Researcher: How does a binder grip a surface where small nonpolar side chains and exposed loop backbone lie among charged residues? That is the problem at this site on nicotinamide-nucleotide amidase from Pseudomonadota.

The target sequence is: MSESPEKIAQQIADGLLEAGLMLATAESCTGGWVAKVLTDIAGSSEWFDRGFVTYSNTAKQEMLGVREQTLSEQGAVSEAVVKEMVVGALASSGASLALSVSGIAGPGGGSLEKPVGTVWFAWQRTGGPVQAACHHFSGDRDSVRRQAVIVALKGVLALL

The starting design, an 84-residue minibinder, is: SEEARQEAKRELMKEASLIMLNMALEDVESAKAKRDSGEISEEEAEAKFKDARRQLRMLKRLARENGVSSEVIDYANDIEAYIN

Predicted complex (target, then binder):
Amino acid sequence: MSESPEKIAQQIADGLLEAGLMLATAESCTGGWVAKVLTDIAGSSEWFDRGFVTYSNTAKQEMLGVREQTLSEQGAVSEAVVKEMVVGALASSGASLALSVSGIAGPGGGSLEKPVGTVWFAWQRTGGPVQAACHHFSGDRDSVRRQAVIVALKGVLALL
Amino acid sequence: SEEARQEAKRELMKEASLIMLNMALEDVESAKAKRDSGEISEEEAEAKFKDARRQLRMLKRLARENGVSSEVIDYANDIEAYIN
Repeated sequence: MSESPEKIAQQIADGLLEAGLMLATAESCTGGWVAKVLTDIAGSSEWFDRGFVTYSNTAKQEMLGVREQTLSEQGAVSEAVVKEMVVGALASSGASLALSVSGIAGPGGGSLEKPVGTVWFAWQRTGGPVQAACHHFSGDRDSVRRQAVIVALKGVLALL
Repeated sequence: SEEARQEAKRELMKEASLIMLNMALEDVESAKAKRDSGEISEEEAEAKFKDARRQLRMLKRLARENGVSSEVIDYANDIEAYIN
């Protein structure tokens, strides 16, 4: 890992404060780890609004308004689902910026099309286009999740 | 001011809610067209309407709880009426 998540989080904090923006997170496979790294910074309430941990498909539907049809047709780990998650996170929070993460951390749950280590991300500023990306991480469950945290944070920084 | 900050938050919620309402309307319009053409069954169309109704209820609740513009509630109600 080339840069610590703590350093990236501090850069995010500085950028959000300067721009007067608030961030919300929508996490699945990372289990709240992105929000943890962000809220480790003292004073984070000035720029961090809330985190959604939507670990089940039902939670994605109920908390973020992800469509049941999208989940059944595309699977929870898909471009379509993370885009719906990030849109829902903005609508549910009123934050200025949001991120979403959904992936297969392993050791099980993979397939030929979506092997273990597949993680989808989305980012959006309210009123702007939804940005999305897919990464294929190597390593065990913890390593996949840790790498996903770093990518999620870097994507926020890129929008600042 | 505090009033300005709260208004800005409500405007952001309104904007994001309207995006989701447009998506729900598109789903309803598509489902109606496909049902009417025979491409999908009555049961399949009802499943899509159920998804849309769930989203509409969520958006109306959020708007009421946060004092967001009645435009969101009115639009959601119009879409619900259109389903029927």

Modeller: It meets the site with its first two helices. Every structure and every verdict on binding here comes from computation, with nothing measured. Each variant is compared with the current lead, the best design up to that point.

Researcher: What does M23Y do in the binder's first helix? Met23 only grazes target Arg67 and Glu84.

Modeller: The swap is predicted to be deleterious. Tyr23 rests against target Arg67 and hydrogen-bonds to it through the binder's backbone. Those added contacts don't explain the loss.

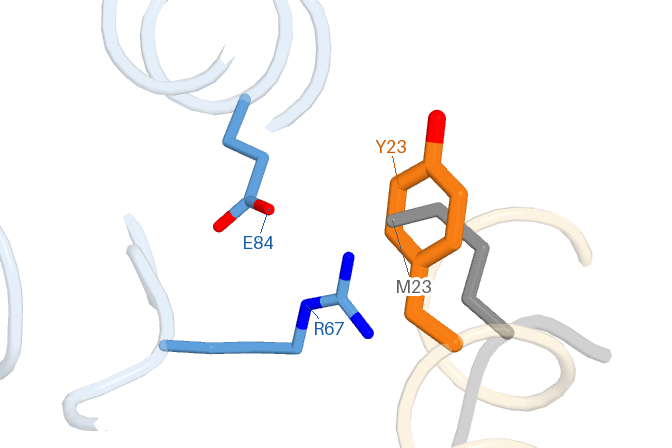
M23Y beside target Arg67 and Glu84, with the old side chain gray, the new one orange and target residues blue. Here and below, any dashes link polar atoms that lie close in one sampled model; only those that persist from model to model count as bonds in the text.

Researcher: Binder Lys9, on the same helix, lies against target Gly94 and near the like charge of Arg50. What about K9N?

Modeller: Predicted affinity falls. Asn9 hydrogen-bonds to the backbone of target Ser93 and Gly94, and binder Met13 gains contact with that serine. Lysine's length or charge may be worth more than those bonds.

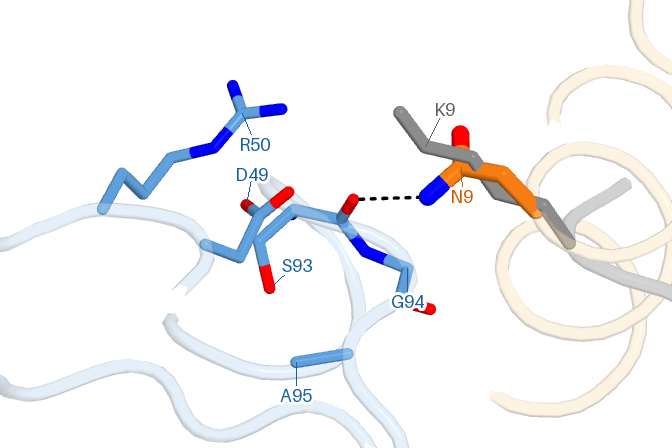
K9N with target Asp49, Arg50, Ser93, Gly94 and Ala95.

Researcher: And D27P? Asp27, in the binder's first helix, forms a salt bridge with target Arg67.

Modeller: The calculation strongly disfavors it and gives no reliable bound arrangement. Proline removes the negative charge and lacks the amide hydrogen a helix needs, so either change could be responsible.

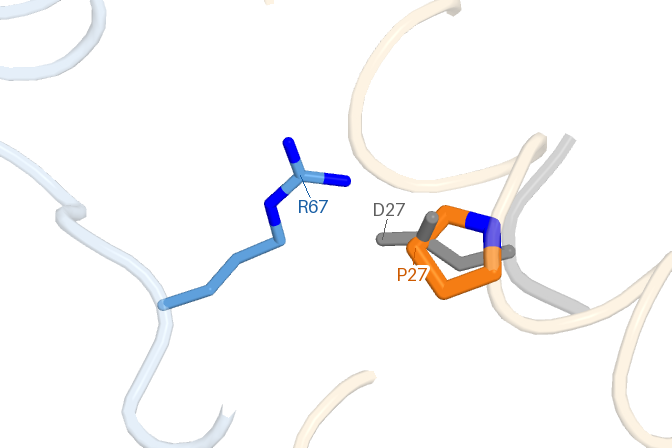
D27P laid onto the earlier design's pose, beside target Arg67.

Researcher: Back at binder Lys9, next to target Gly94 and Arg50, what happens with K9L?

Modeller: It is predicted to be very harmful. The binder can't be placed with any certainty, so there are no new contacts to interpret. A branched hydrocarbon may be a poor match for this polar edge of the site, even though it removes a like-charge pairing.

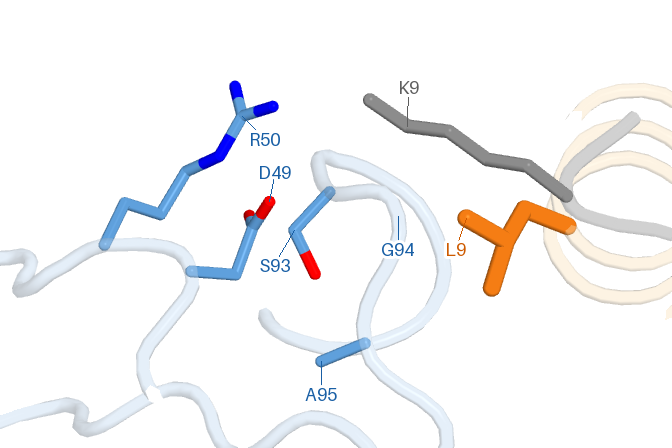
K9L with target Asp49, Arg50, Ser93, Gly94 and Ala95.

Researcher: In the binder's second helix, Met58 sits against target Leu64 and Gly65. How does M58R fare?

Modeller: It is expected to reduce affinity. Arg58 keeps both contacts and hydrogen-bonds to target Ser92 and the Met63 backbone. Binder Gln55 settles against target Gly65, but binder Asp51 loses its packing and backbone bond with target Glu68. That loss, or the cost of stripping water from a charge, may outweigh the gains.

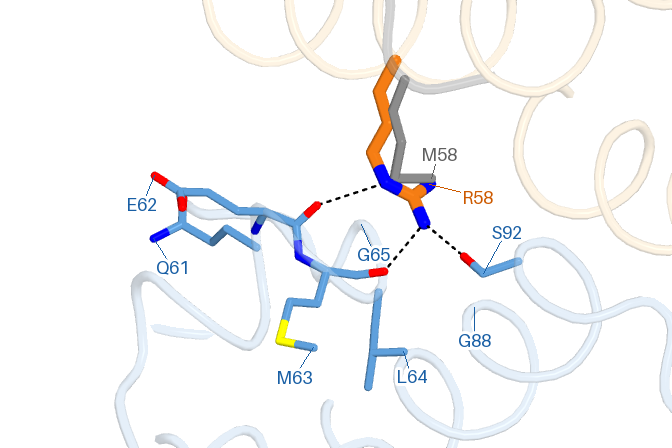
M58R among target Met63, Leu64, Gly65 and Ser92.

Researcher: Binder Glu15, in the first helix, leans on target Thr126. What does E15H do?

Modeller: This variant is disfavored by the calculation. His15 only brushes target Thr126 and Gly127. Its ring may fit the loop poorly, though so small a change in contact leaves the cause uncertain.

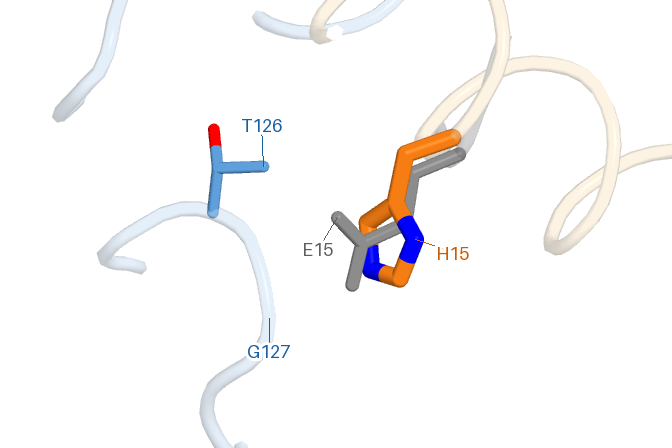
E15H next to target Thr126 and Gly127.

Researcher: What about E44K? Glu44, in the binder's second helix, has no lasting contact with the target.

Modeller: Predicted affinity rises, and this variant replaces the starting design as the current lead. Lys44 forms a salt bridge with target Glu73. Reversing the charge plausibly turns a distant repulsion into an attraction at the rim of the interface.

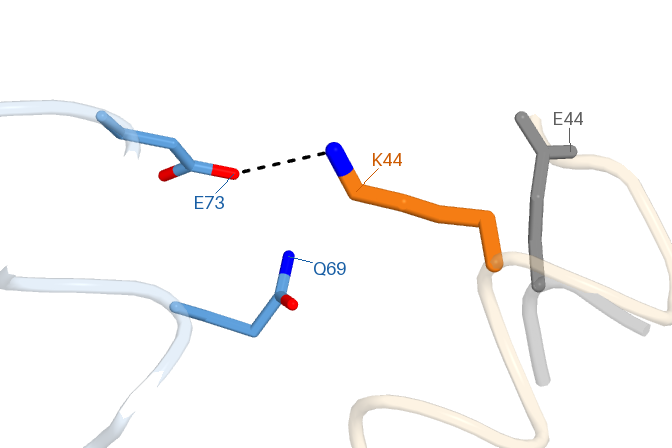
E44K with target Gln69 and Glu73.

Researcher: R5E also reverses a charge, in the binder's first helix, where Arg5 has no stable partner on the target. How does it do?

Modeller: It is predicted to be deleterious. Glu5 finds no partner either, so the contacts offer no explanation.

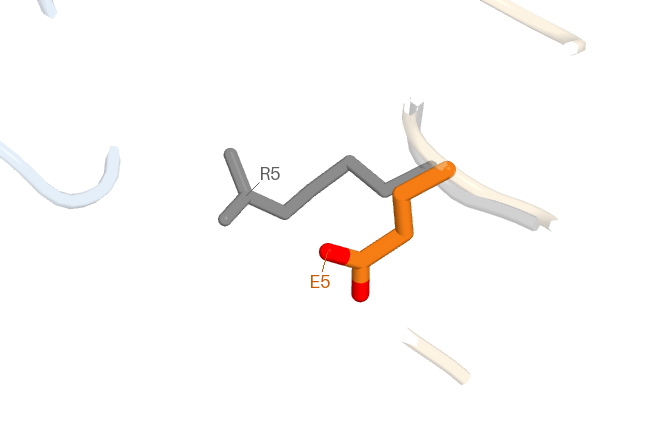
R5E on the binder, with no target residue near enough to draw.

Researcher: In the current lead, binder Met23 just skims target Arg67. What does M23W bring?

Modeller: It is expected to enhance affinity and is carried forward. Trp23 lies against target Arg67, Glu84 and Val87. Binder Ile19 gains contact with target Val87, and binder Met20 with target Gly65 and Gly88. Meanwhile the binder's Glu15 stops packing against target Thr126, its Asp51 leaves target Arg67, and its Lys44 loses the bridge to target Glu73. The broad indole ring probably pays for those losses by covering the valine and the hydrocarbon stems of two charged residues, whereas tyrosine reaches only the arginine.

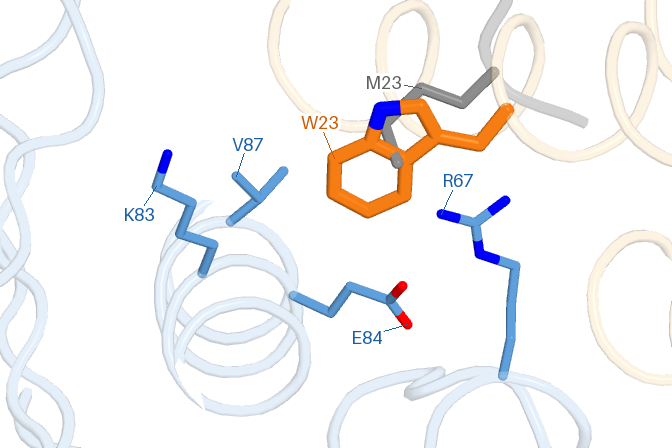
M23W among target Arg67, Lys83, Glu84 and Val87.

Researcher: Binder Leu12, in the first helix, touches target Gly94, Ser96 and Thr126. And L12R?

Modeller: The calculation favors it, so it joins the current lead. Arg12 keeps those contacts, adds target Ala95, and hydrogen-bonds to the backbone of Gly94 and Ala95. Its long stem seems to stand in for leucine while its tip donates hydrogen bonds to the loop's exposed carbonyls.

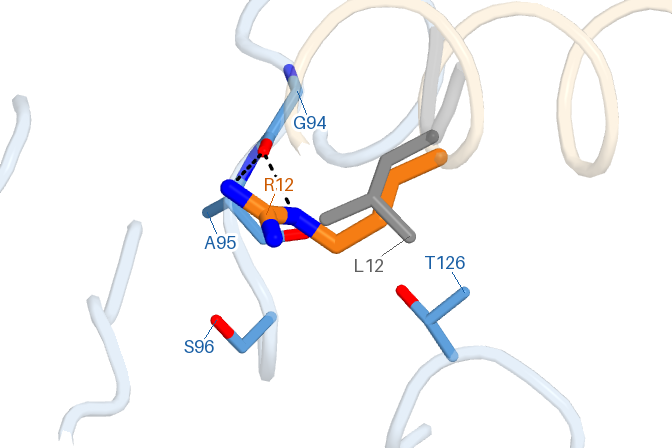
L12R with target Gly94, Ala95, Ser96 and Thr126.

Researcher: Two turns along that helix, binder Met20 nestles against target Gly65, Val87 and Gly88. What comes of M20S?

Modeller: Predicted affinity drops. Ser20 keeps only a faint touch on target Val87. Binder Trp23 and Asp51 gain contact with target Lys83 and Gln69, respectively, but binder Lys48 loses its hydrogen bond to that glutamine and binder Leu62 leaves target Ser92. Glycines leave room for a partner's side chain, and serine is probably too short and polar to fill it.

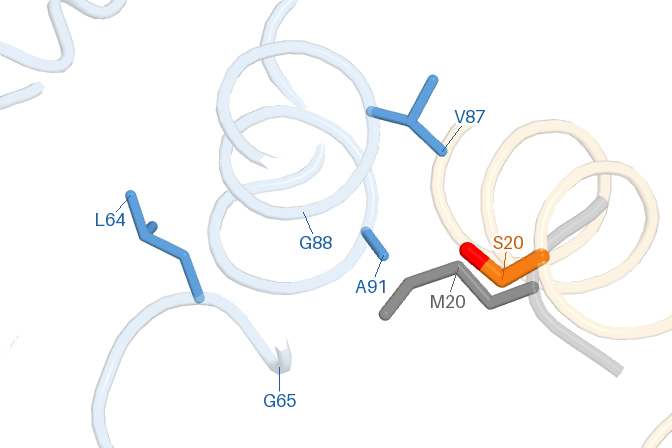
M20S among target Leu64, Gly65, Val87, Gly88 and Ala91.

Researcher: Gln55, in the binder's second helix, hydrogen-bonds to the backbone of target Gly65 and rests on Arg67. How does Q55I compare?

Modeller: It is predicted to be beneficial and is kept. Ile55 gives up the hydrogen bond but stays against target Arg67, while binder Arg54 gains contact with target Gln61 and a hydrogen bond to the Val66 backbone. The gain may come from that neighbor's new position, or from isoleucine being cheaper to bury than an amide.

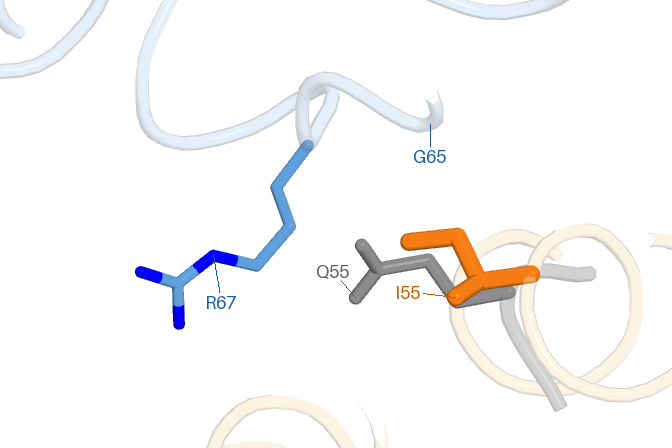
Q55I beside target Gly65 and Arg67.

Researcher: Binder Lys9 still lies on target Gly94, close to Arg50. What about K9R?

Modeller: That swap is predicted to be neutral, so lysine stays. Arg9 has the same neighbors and adds a hydrogen bond to the backbone of target Ser93. Taken with asparagine and leucine, this suggests the position suits a long, positive side chain despite the like charge nearby.

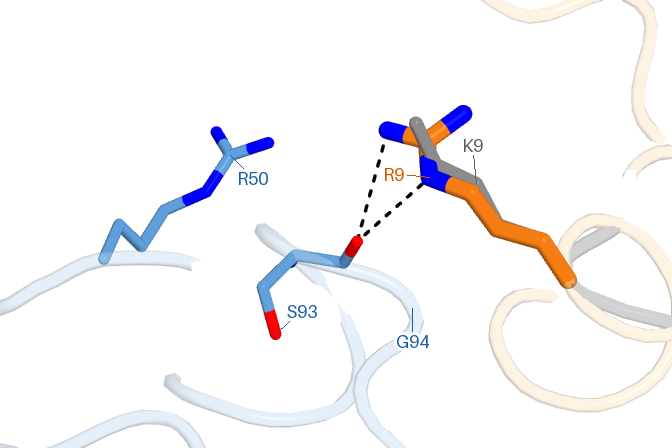
K9R with target Arg50, Ser93 and Gly94.

Researcher: And K48L, in the binder's second helix? Lys48 hydrogen-bonds to target Gln69.

Modeller: Predicted affinity hardly moves, and the current lead stands. Leu48 rests against the same glutamine. Packing may make up for the lost bond, or the bond may be worth little in competition with water.

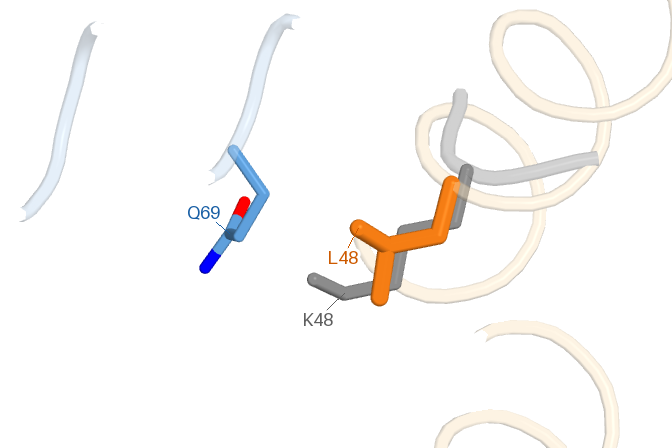
K48L next to target Gln69.

Researcher: Binder Trp23 spans target Arg67, Glu84 and Val87. What does W23V do?

Modeller: It is expected to reduce affinity sharply. Val23 scarcely reaches target Arg67. Binder Ile19 comes off target Val87, and binder Arg12 loses its packing and hydrogen bond with target Ala95. Binder Asp51 gains contact with target Arg67 and a bond to the Gln69 backbone, without making up the difference. Valine is likely too small to cover the patch, and the tryptophan may also help seat the rest of the helix.

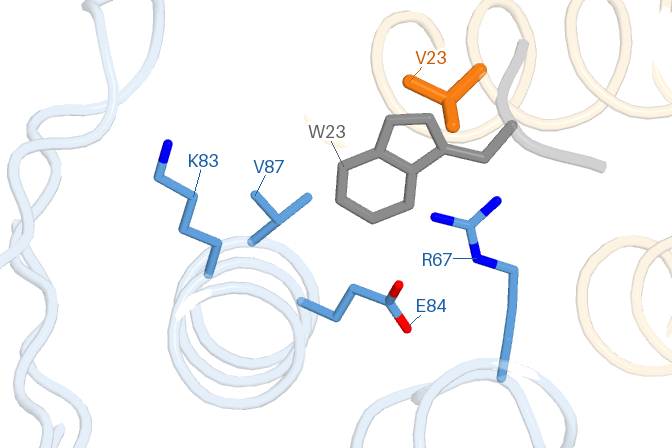
W23V among target Arg67, Lys83, Glu84 and Val87.

Researcher: In the current lead, binder Glu15 hydrogen-bonds to the backbone of target Gly127. How does E15N fare?

Modeller: The calculation has no real preference, so the swap is not adopted. Asn15 makes no persistent target contact, while the backbone of binder Trp23 gains a hydrogen bond to target Arg67. The glutamate's bond appears to be dispensable.

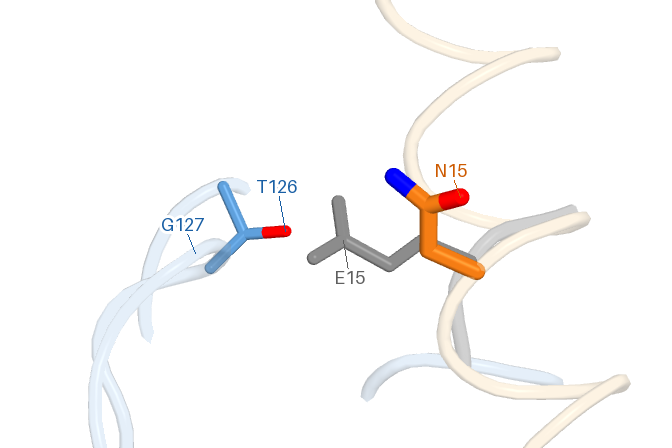
E15N beside target Thr126 and Gly127.

Researcher: What about N77D? Asn77, in the binder's third helix, has no regular contact with the target.

Modeller: It is predicted to be harmless but no help, and the current lead is unchanged. Asp77 also stays clear of the target, which probably explains why its charge matters little.

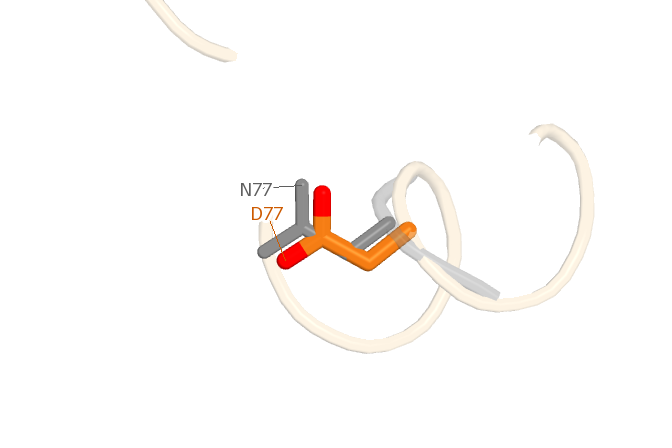
N77D on the binder, with no target residue close enough to show.

Researcher: And E15T, replacing the binder glutamate that bonds to the backbone of target Gly127?

Modeller: Predicted affinity is about the same, so Glu15 remains. Thr15 sits against target Thr126, apparently trading one minor contact for another.

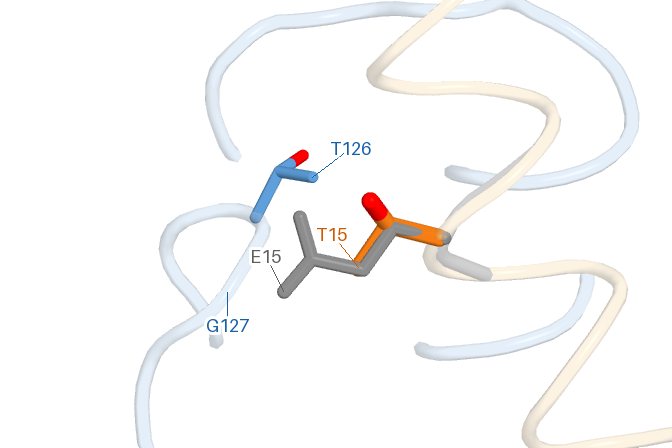
E15T beside target Thr126 and Gly127.

Researcher: Which design comes out best overall?

Modeller: The one carrying E44K, M23W, L12R and Q55I. The calculation favors it over the starting design by a large margin, and its interface is predicted with confidence.

Its sequence is: SEEARQEAKRERMKEASLIMLNWALEDVESAKAKRDSGEISEEKAEAKFKDARRILRMLKRLARENGVSSEVIDYANDIEAYIN

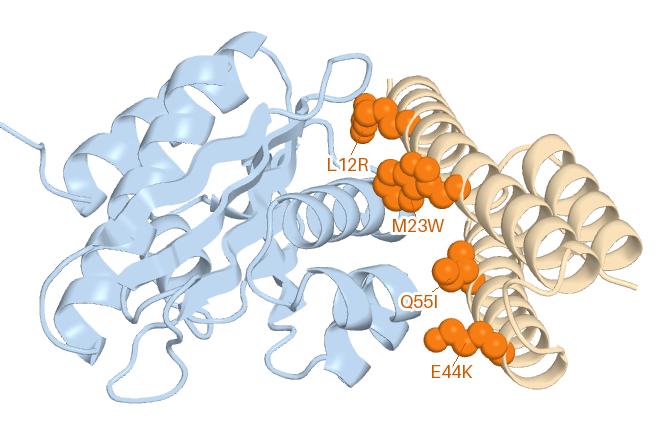
The whole final complex, with the target pale blue, the binder pale orange and the side chains that differ from the start as orange spheres.

Researcher: So what does this target want from a binder?

Modeller: The predictions favor a nonpolar center. That means tryptophan at binder position 23 over target Arg67, Glu84 and Val87, methionine at 20 against target Gly65, Val87 and Gly88, isoleucine at 55 on target Arg67, and methionine at 58 on target Leu64 and Gly65. Beside the target's Gly94 loop they favor long, positive side chains, with arginine at binder position 12 and lysine or arginine at 9. Binder Asp27 keeps its salt bridge to target Arg67, though the proline swap can't separate charge from helix shape. Lysine is preferred to glutamate at binder position 44, even though its bridge doesn't persist.

In the binder, the predictions argue against a small residue at 20 or 23, tyrosine at 23, proline at 27, arginine at 58, asparagine or leucine at 9, glutamate at 5 and histidine at 15. They tolerate asparagine or threonine at 15, leucine at 48 and aspartate at 77. Extra hydrogen bonds alone don't reliably raise predicted affinity here, and the favored designs keep the nonpolar center well covered.